Client: What is the target, and where does the binder sit?

Consultant: It is a Serratia protein containing a LuxR-type helix-turn-helix domain. The site is a largely hydrophobic patch of helices and loops. Every binding effect and structure here comes from prediction, not laboratory measurement.

Client: The target sequence is: MKYKPAINIYGVDSFFKYGVESVLADIPLHLPLEPGQAIPQIDIWVISQKCLTDVLPFVNRAAPKIPSIVFCSERCQRLLQGTPTDWSVCLFDLDITITRLKQELQKKLSMLFLMGRFDVNSPPKLNLSEMERETVRHLSMGHSPHRVAQLTHKSVKTISTHKRNSMKRLGVFSNQELMMKVKILGLH

Our starting 65-residue minibinder, the current lead, is: PEEIIREWEGRPVNTKTLAFLATVWRMRENGTPLTDELVEELSEKLRNAKSYEEIEEIADYYMNL

Modelled complex:
């Protein structure tokens, strides 16, 4: 049976749509599908990442009802990692080759048809410590590290350590990315 | 023609690569014989295209053979 998903494409031209449709049609899926069996709808997103807010239309619209294939930068992928939509989403680099894409999609589509989502495991929970979470919350309010230290009765060195550890766990490398990730995750 | 197709499949996901693959896919659906000459001609034209409009014109020509 030929797979023909309902494709919604954002921020790209028609050849992206037609080309991805042809790639999906060319993937050998060895599933026992019955005639007339429902085929899952899939959204396709390209997030060009001119600025960090380019991820927000996806986050706000792709809440976990519709499985999605997303082509975006590594930075965007780090922002999406660990979100509630994580297990409904396949994330690919913008520079992935067609050959590699076919290989990865064969695995992911087989899982989607069998289990109703792209991955069997729940997305890993972000495991910030209570102190790391408190530090990030204050920083998201716009407080400087010195102000956070004052408010929490801790040294600036302690706050810097909590911020650094939080950024490592969240996969972000700048204050701007940290603030966006906190917004996406609702940690405040 | 399969060697040329594999060369394109080794390229990143971009407009030219996706246009090539979509055009080949449509040509197969239309029953157009995919000779080495035809696929090489398509490949050369897409590699040399300088605008989206030119890519579109090339793809339309081969999709409607």
């Amino acid at each position: 049976m030929k797979y023909k998903p309902a494709i919604n494409i954002y921020g790209v031209d028609s050849f992206f749509k037609y080309g991805v449709e042809s790639v999906l049609a060319d993937i050998p899926l060895h599933l026992p599908l019955e005639p007339g069996q429902a085929i899952p709808q899939i959204d396709i997103w390209v997030i060009s990442q001119k600025c960090l807010t380019d991820v927000l239309p996806f986050v706000n619209r792709a809440a976990p009802k519709i499985p999605s294939i997303v082509f975006c930068s590594e930075r965007c992928q780090r922002l999406l990692q660990g979100t509630p939509t994580d297990w409904s989403v396949c994330l690919f680099d913008l520079d992935i080759t067609i050959t590699r894409l076919k290989q990865e999609l064969q695995k992911k589509l087989s899982m989607l048809f069998l289990m109703g989502r792209f991955d069997v495991n729940s997305p890993p929970k972000l495991n910030l410590s209570e102190m790391e979470r408190e530090t990030v919350r204050h920083l998201s309010m716009g407080h400087s590290p010195h102000r956070v230290a004052q408010l929490t009765h801790k040294s600036v060195k302690t706050i810097s350590t909590h911020k650094r550890n939080s950024m490592k766990r969240l996969g972000v490398f700048s204050n701007q990315e940290l603030m966006m990730k906190v917004k996406i995750l609702g940690l405040h | 023609p399969e060697e040329i197709i594999r060369e394109w499949e080794g390229r990143p996901v971009n407009t030219k690569t996706l246009a090539f693959l979509a055009t080949v896919w449509r040509m197969r659906e239309n029953g157009t014989p995919l000779t080495d000459e035809l696929v090489e001609e398509l490949s050369e034209k897409l590699r040399n295209a300088k605008s989206y409009e030119e890519i579109e014109e090339i793809a339309d020509y081969y999709m409607n053979l």

Does editing binder proline 12 to tyrosine, tyrosine 52 to aspartate and alanine 59 to arginine strengthen binding?

Consultant: No, predicted binding gets far weaker, with no reliable pose. Pro12 rests on target Asp95, and Tyr52 and Ala59 on target Phe15. Charges around that ring may be unwelcome.

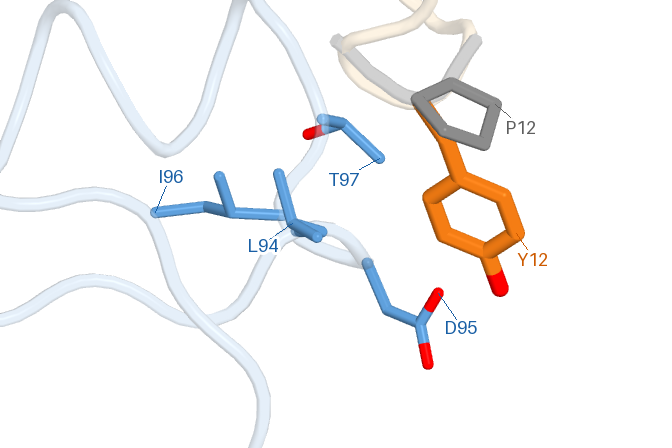
Proline 12 to tyrosine near target Asp95, with old side chains gray, new ones orange and target residues blue. In every panel, a dashed line is a polar contact in that particular model; the description keeps to bonds found in a majority of the models.

Client: Do glutamate 9 to serine, alanine 19 to serine and alanine 22 to phenylalanine improve binding?

Consultant: No, it is predicted to bind worse. Ser9 loses the salt bridge to target Lys102. Phe22 reaches target Phe15 but may crowd the interface, since contacts elsewhere disappear.

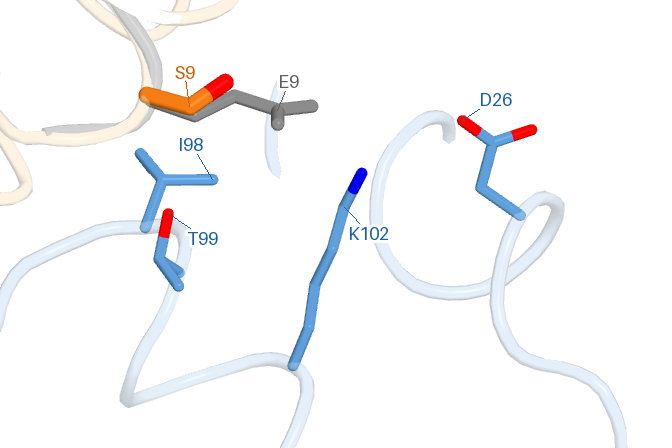
Glutamate 9 to serine near target Ile98, Thr99 and Lys102.

Client: How would you rate alanine 19 to serine with glutamate 56 to arginine?

Consultant: Far worse in prediction, and the placement is uncertain. Both original residues touch target Phe15. The previous mutant docks with Ser19, so I suspect the charge reversal.

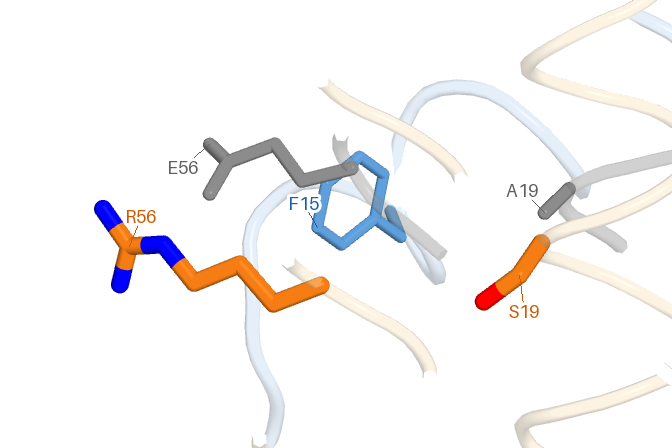
Glutamate 56 to arginine and alanine 19 to serine around target Phe15.

Client: Do arginine 11 to threonine, tyrosine 52 to tryptophan and glutamate 56 to aspartate strengthen binding?

Consultant: No, predicted binding weakens. Tryptophan lacks the hydroxyl available for Tyr52's hydrogen bond to target Ser14, but without a trustworthy pose the cause is unclear.

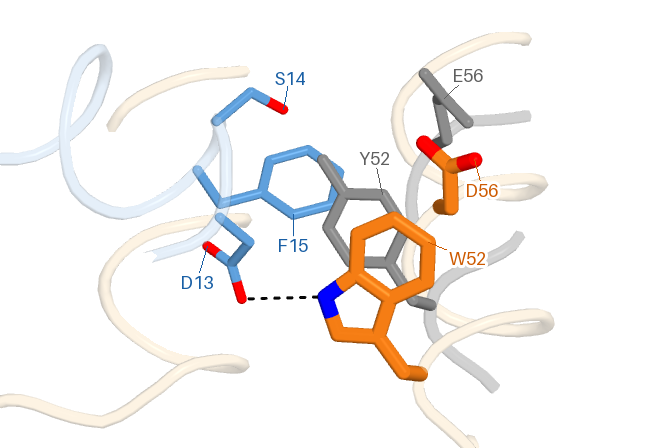
Tyrosine 52 to tryptophan and glutamate 56 to aspartate near target Ser14 and Phe15.

Client: Does glutamate 9 to glutamine plus isoleucine 55 to glutamate help?

Consultant: No, it is predicted to bind far worse, with no settled pose. Glutamine cannot form the salt bridge to target Lys102, and Glu55 replaces hydrophobic packing on target Phe15 with a charge.

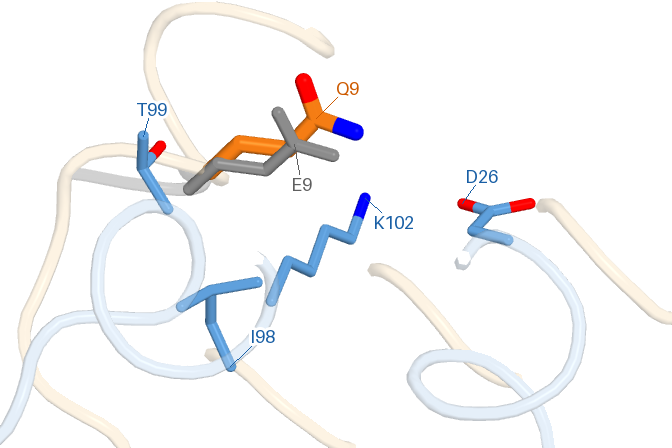
Glutamate 9 to glutamine near target Asp26 and Lys102.

Client: Your verdict on glutamate 9 to tryptophan, leucine 18 to glutamate and glutamate 56 to methionine?

Consultant: Far worse, as modelled, and the docking is unreliable. Leu18 lies against target Phe16 and Gly19, where burying a charge is probably costly.

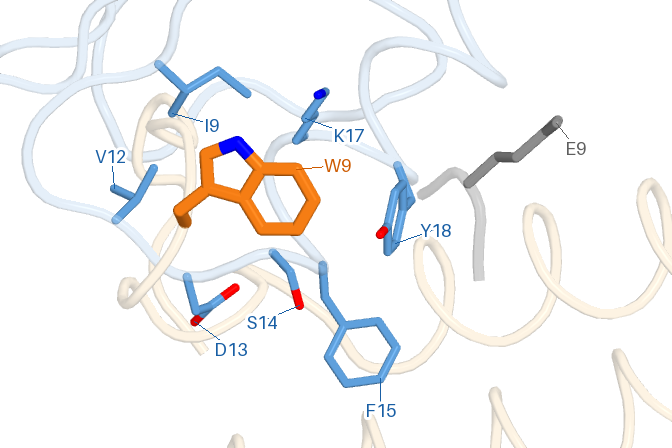
Glutamate 9 to tryptophan, overlaid on the earlier design's pose, with target Asp13, Phe15 and Tyr18.

Client: Do glutamate 9 to leucine and arginine 11 to asparagine strengthen binding?

Consultant: No, predicted binding drops. Both keep their backbone hydrogen bonds to target Ile98, but Leu9 gives up the salt bridge to target Lys102, apparently without compensation.

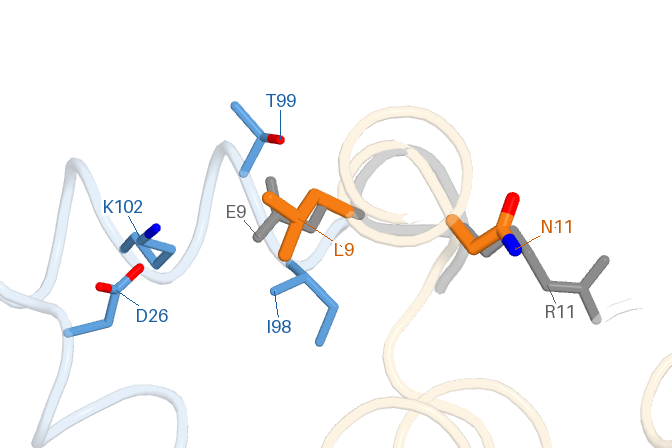
Glutamate 9 to leucine and arginine 11 to asparagine near target Ile98 and Lys102.

Client: Is binding better with threonine 17 to serine and leucine 18 to serine?

Consultant: No, it is expected to be worse. Ser17 only grazes target Ile98, and Ser18 trades target Phe16 and Gly19 for Phe15. Small polar residues probably leave this surface underfilled.

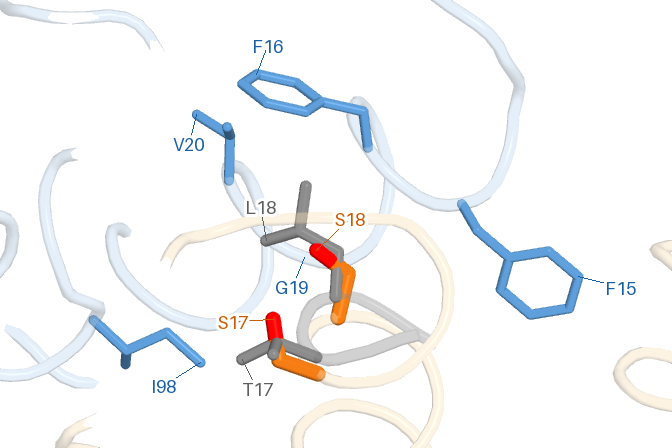
Leucine 18 to serine and threonine 17 to serine near target Phe16 and Ile98.

Client: How do valine 13 to isoleucine and leucine 21 to valine rate?

Consultant: Better in prediction, making this mutant the current lead. The longer Ile13 adds target Phe71 and Ile98 to its packing, while Val21 keeps Ile98. That may outweigh Arg11's lost backbone bond, though neither edit is isolated.

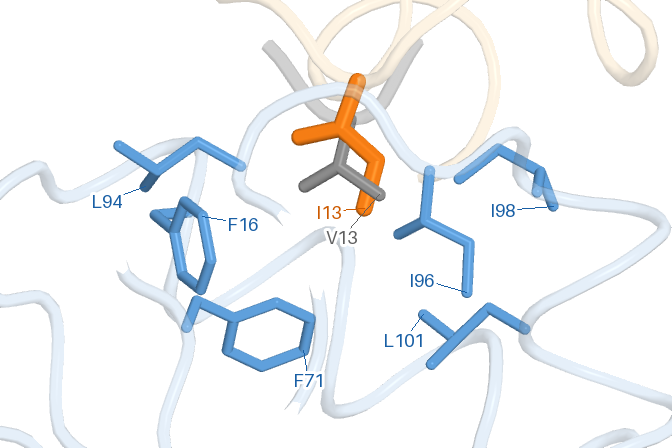
Valine 13 to isoleucine among target Phe16, Phe71, Ile96 and Ile98.

Client: Do arginine 11 to lysine, isoleucine 13 to valine and isoleucine 55 to valine strengthen that lead?

Consultant: No, predicted binding weakens. Val13 lets go of target Phe16 and Phe71, Val55 offers target Phe15 less surface, and Lys11 stays peripheral. Thinner packing is a plausible cause.

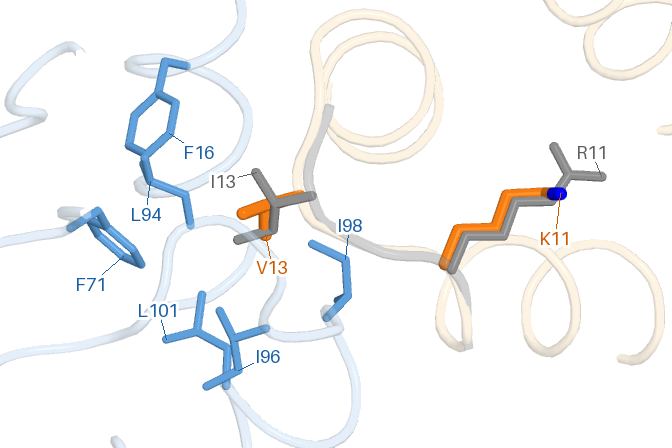
Isoleucine 13 to valine and arginine 11 to lysine, with target Phe16, Phe71 and Ile96.

Client: Do leucine 18 to tyrosine, alanine 22 to tryptophan and alanine 59 to valine help?

Consultant: No, it is predicted to bind worse. The new tyrosine adds target Val20 and Ile98, and Trp22 adds target Phe15, but binder Tyr52 loses its hydrogen bond. A buried hydroxyl or overfilled alanine sites could be responsible.

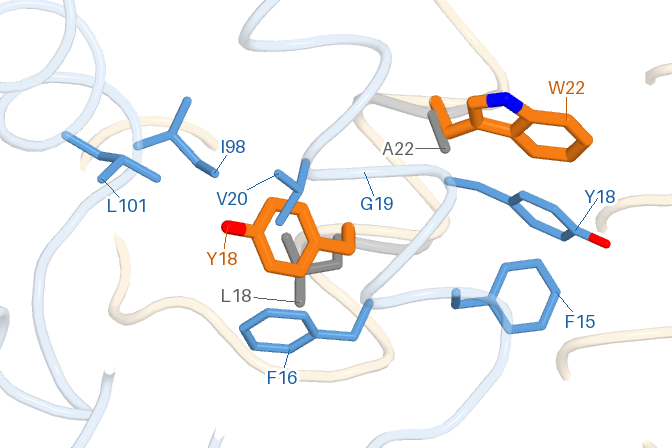
Leucine 18 to tyrosine and alanine 22 to tryptophan near target Phe15, Tyr18 and Val20.

Client: Your call on leucine 18 to phenylalanine with tryptophan 25 to histidine?

Consultant: Better, as computed, so this becomes the current lead. Phe18 keeps target Phe16 and Gly19 and adds Phe15, Val20, Ile98 and Leu101. His25 retains only target Ser22. The nonpolar ring filling a hydrophobic hollow is the likelier contributor.

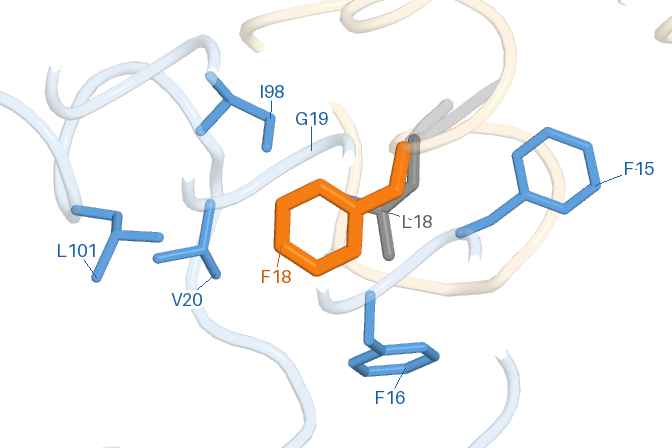
Leucine 18 to phenylalanine among target Phe16, Val20, Ile98 and Leu101.

Client: Do arginine 11 to glutamine and alanine 19 to leucine strengthen binding?

Consultant: No, predicted binding falls sharply. Gln11 remains marginal. Leu19 still meets target Phe15, but binder Phe18 loses that ring and binder Thr15 loses target Asp13, suggesting the leucine wedges the surfaces apart.

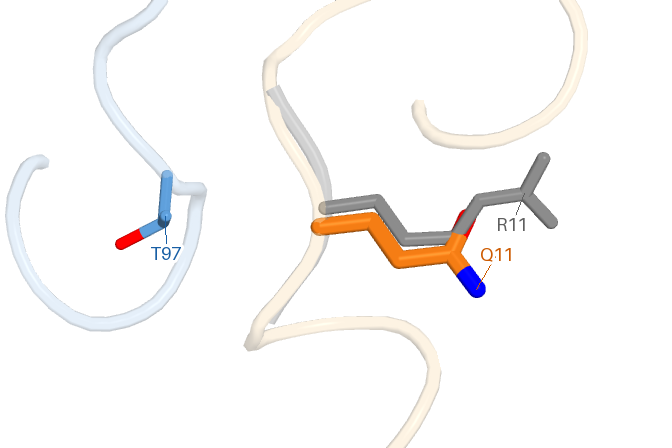
Arginine 11 to glutamine near target Thr97.

Client: Is glutamate 9 to glutamine with alanine 22 to isoleucine an improvement?

Consultant: No, it is expected to bind far worse. Gln9 loses the salt bridge and its backbone bonds to target Ile98 and Thr99. Ile22 spreads from target Tyr18 onto Phe15 and Gly19, while His25 leaves target Ser22.

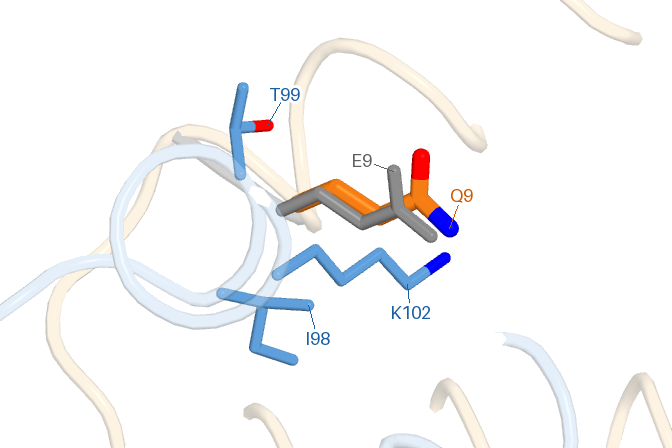
Glutamate 9 to glutamine near target Ile98, Thr99 and Lys102.

Client: How would you rate alanine 22 to isoleucine with glutamate 56 to aspartate?

Consultant: Far worse in prediction. Asp56 keeps target Phe15, but Ile22 makes the same extra contacts and His25 again loses target Ser22. The repetition suggests position 22 has little room.

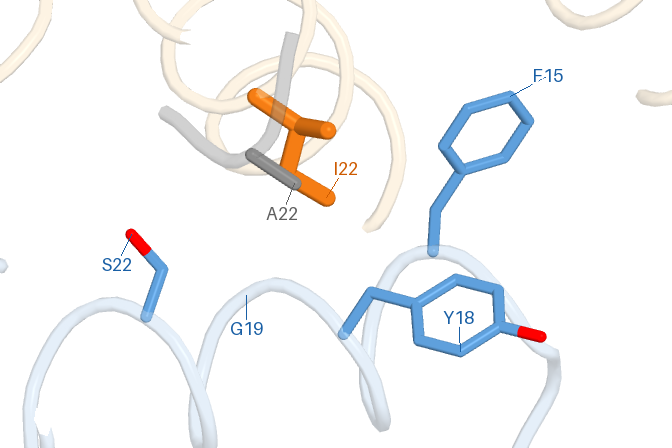
Alanine 22 to isoleucine near target Phe15, Tyr18 and Gly19.

Client: Do glycine 10 to alanine, arginine 11 to glutamine and lysine 50 to glutamate strengthen binding?

Consultant: No, predicted binding stays about the same, and the current lead stands. Positions 10 and 50 hardly engage the target. Gln11 regains the backbone bond to target Ile98 as Thr17 loses that residue. Since Gln11 is tolerated here, Leu19 probably explains the earlier drop.

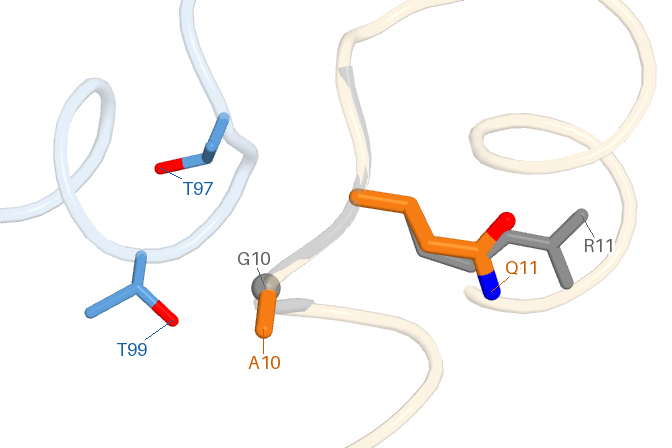
Arginine 11 to glutamine and glycine 10 to alanine near target Thr97 and Thr99.

Client: Do glutamate 9 to tryptophan, isoleucine 13 to valine and glutamate 29 to glutamine help?

Consultant: Yes, predicted binding goes up, and this becomes the current lead. Trp9 keeps its backbone bonds and swaps the salt bridge for packing on target Val23 and Lys102, perhaps compensating as smaller replacements cannot. Its earlier failure may therefore reflect the accompanying edits. Val13 holds target Phe71 and Ile96 and gains Ile98, Arg11 recovers its backbone bond, and Gln29 makes no lasting contact.

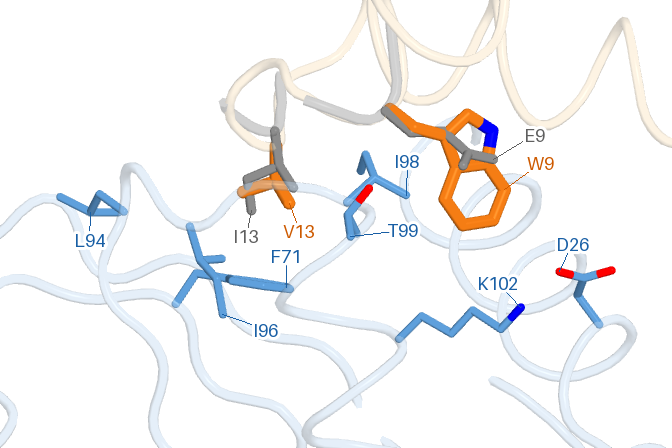
Glutamate 9 to tryptophan and isoleucine 13 to valine near target Phe71, Ile98 and Lys102.

Client: Which design is best overall?

Consultant: That last mutant, predicted to bind far better than the start, with a confidently modelled interface. It carries Trp9, Phe18, Val21, His25 and Gln29, with Val13 restored.

Its sequence is: PEEIIREWWGRPVNTKTFAFVATVHRMRQNGTPLTDELVEELSEKLRNAKSYEEIEEIADYYMNL

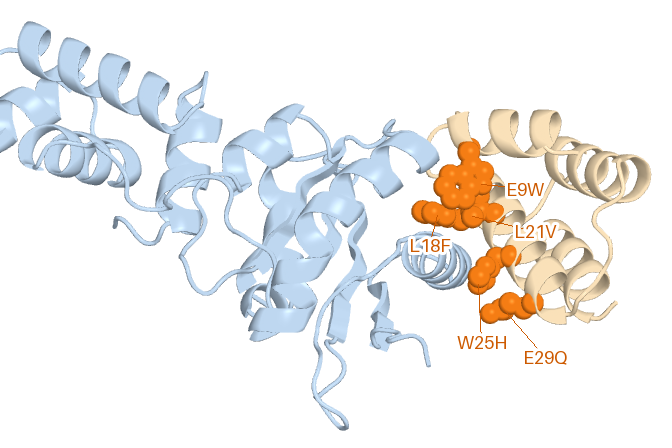
The final complex, target pale blue and binder pale orange, with side chains that differ from the start as orange spheres.

Client: So what does this target want?

Consultant: The predictions favor hydrophobic packing anchored by backbone hydrogen bonds from binder positions 9, 11 and 13 to target Ile96, Ile98 and Thr99. They favor phenylalanine at binder 18, tryptophan at 9, valine or isoleucine at 13, and valine at 21 against target Ile98. Around target Phe15 and Tyr18, they favor keeping binder Ala19, Ala22, Tyr52, Ile55, Glu56 and Ala59. They argue against bulk at 19 or 22, polar residues at 18, new charges around target Phe15, and dropping the salt bridge at 9 without packing to replace it. Because every mutant combines edits, these preferences remain inferences.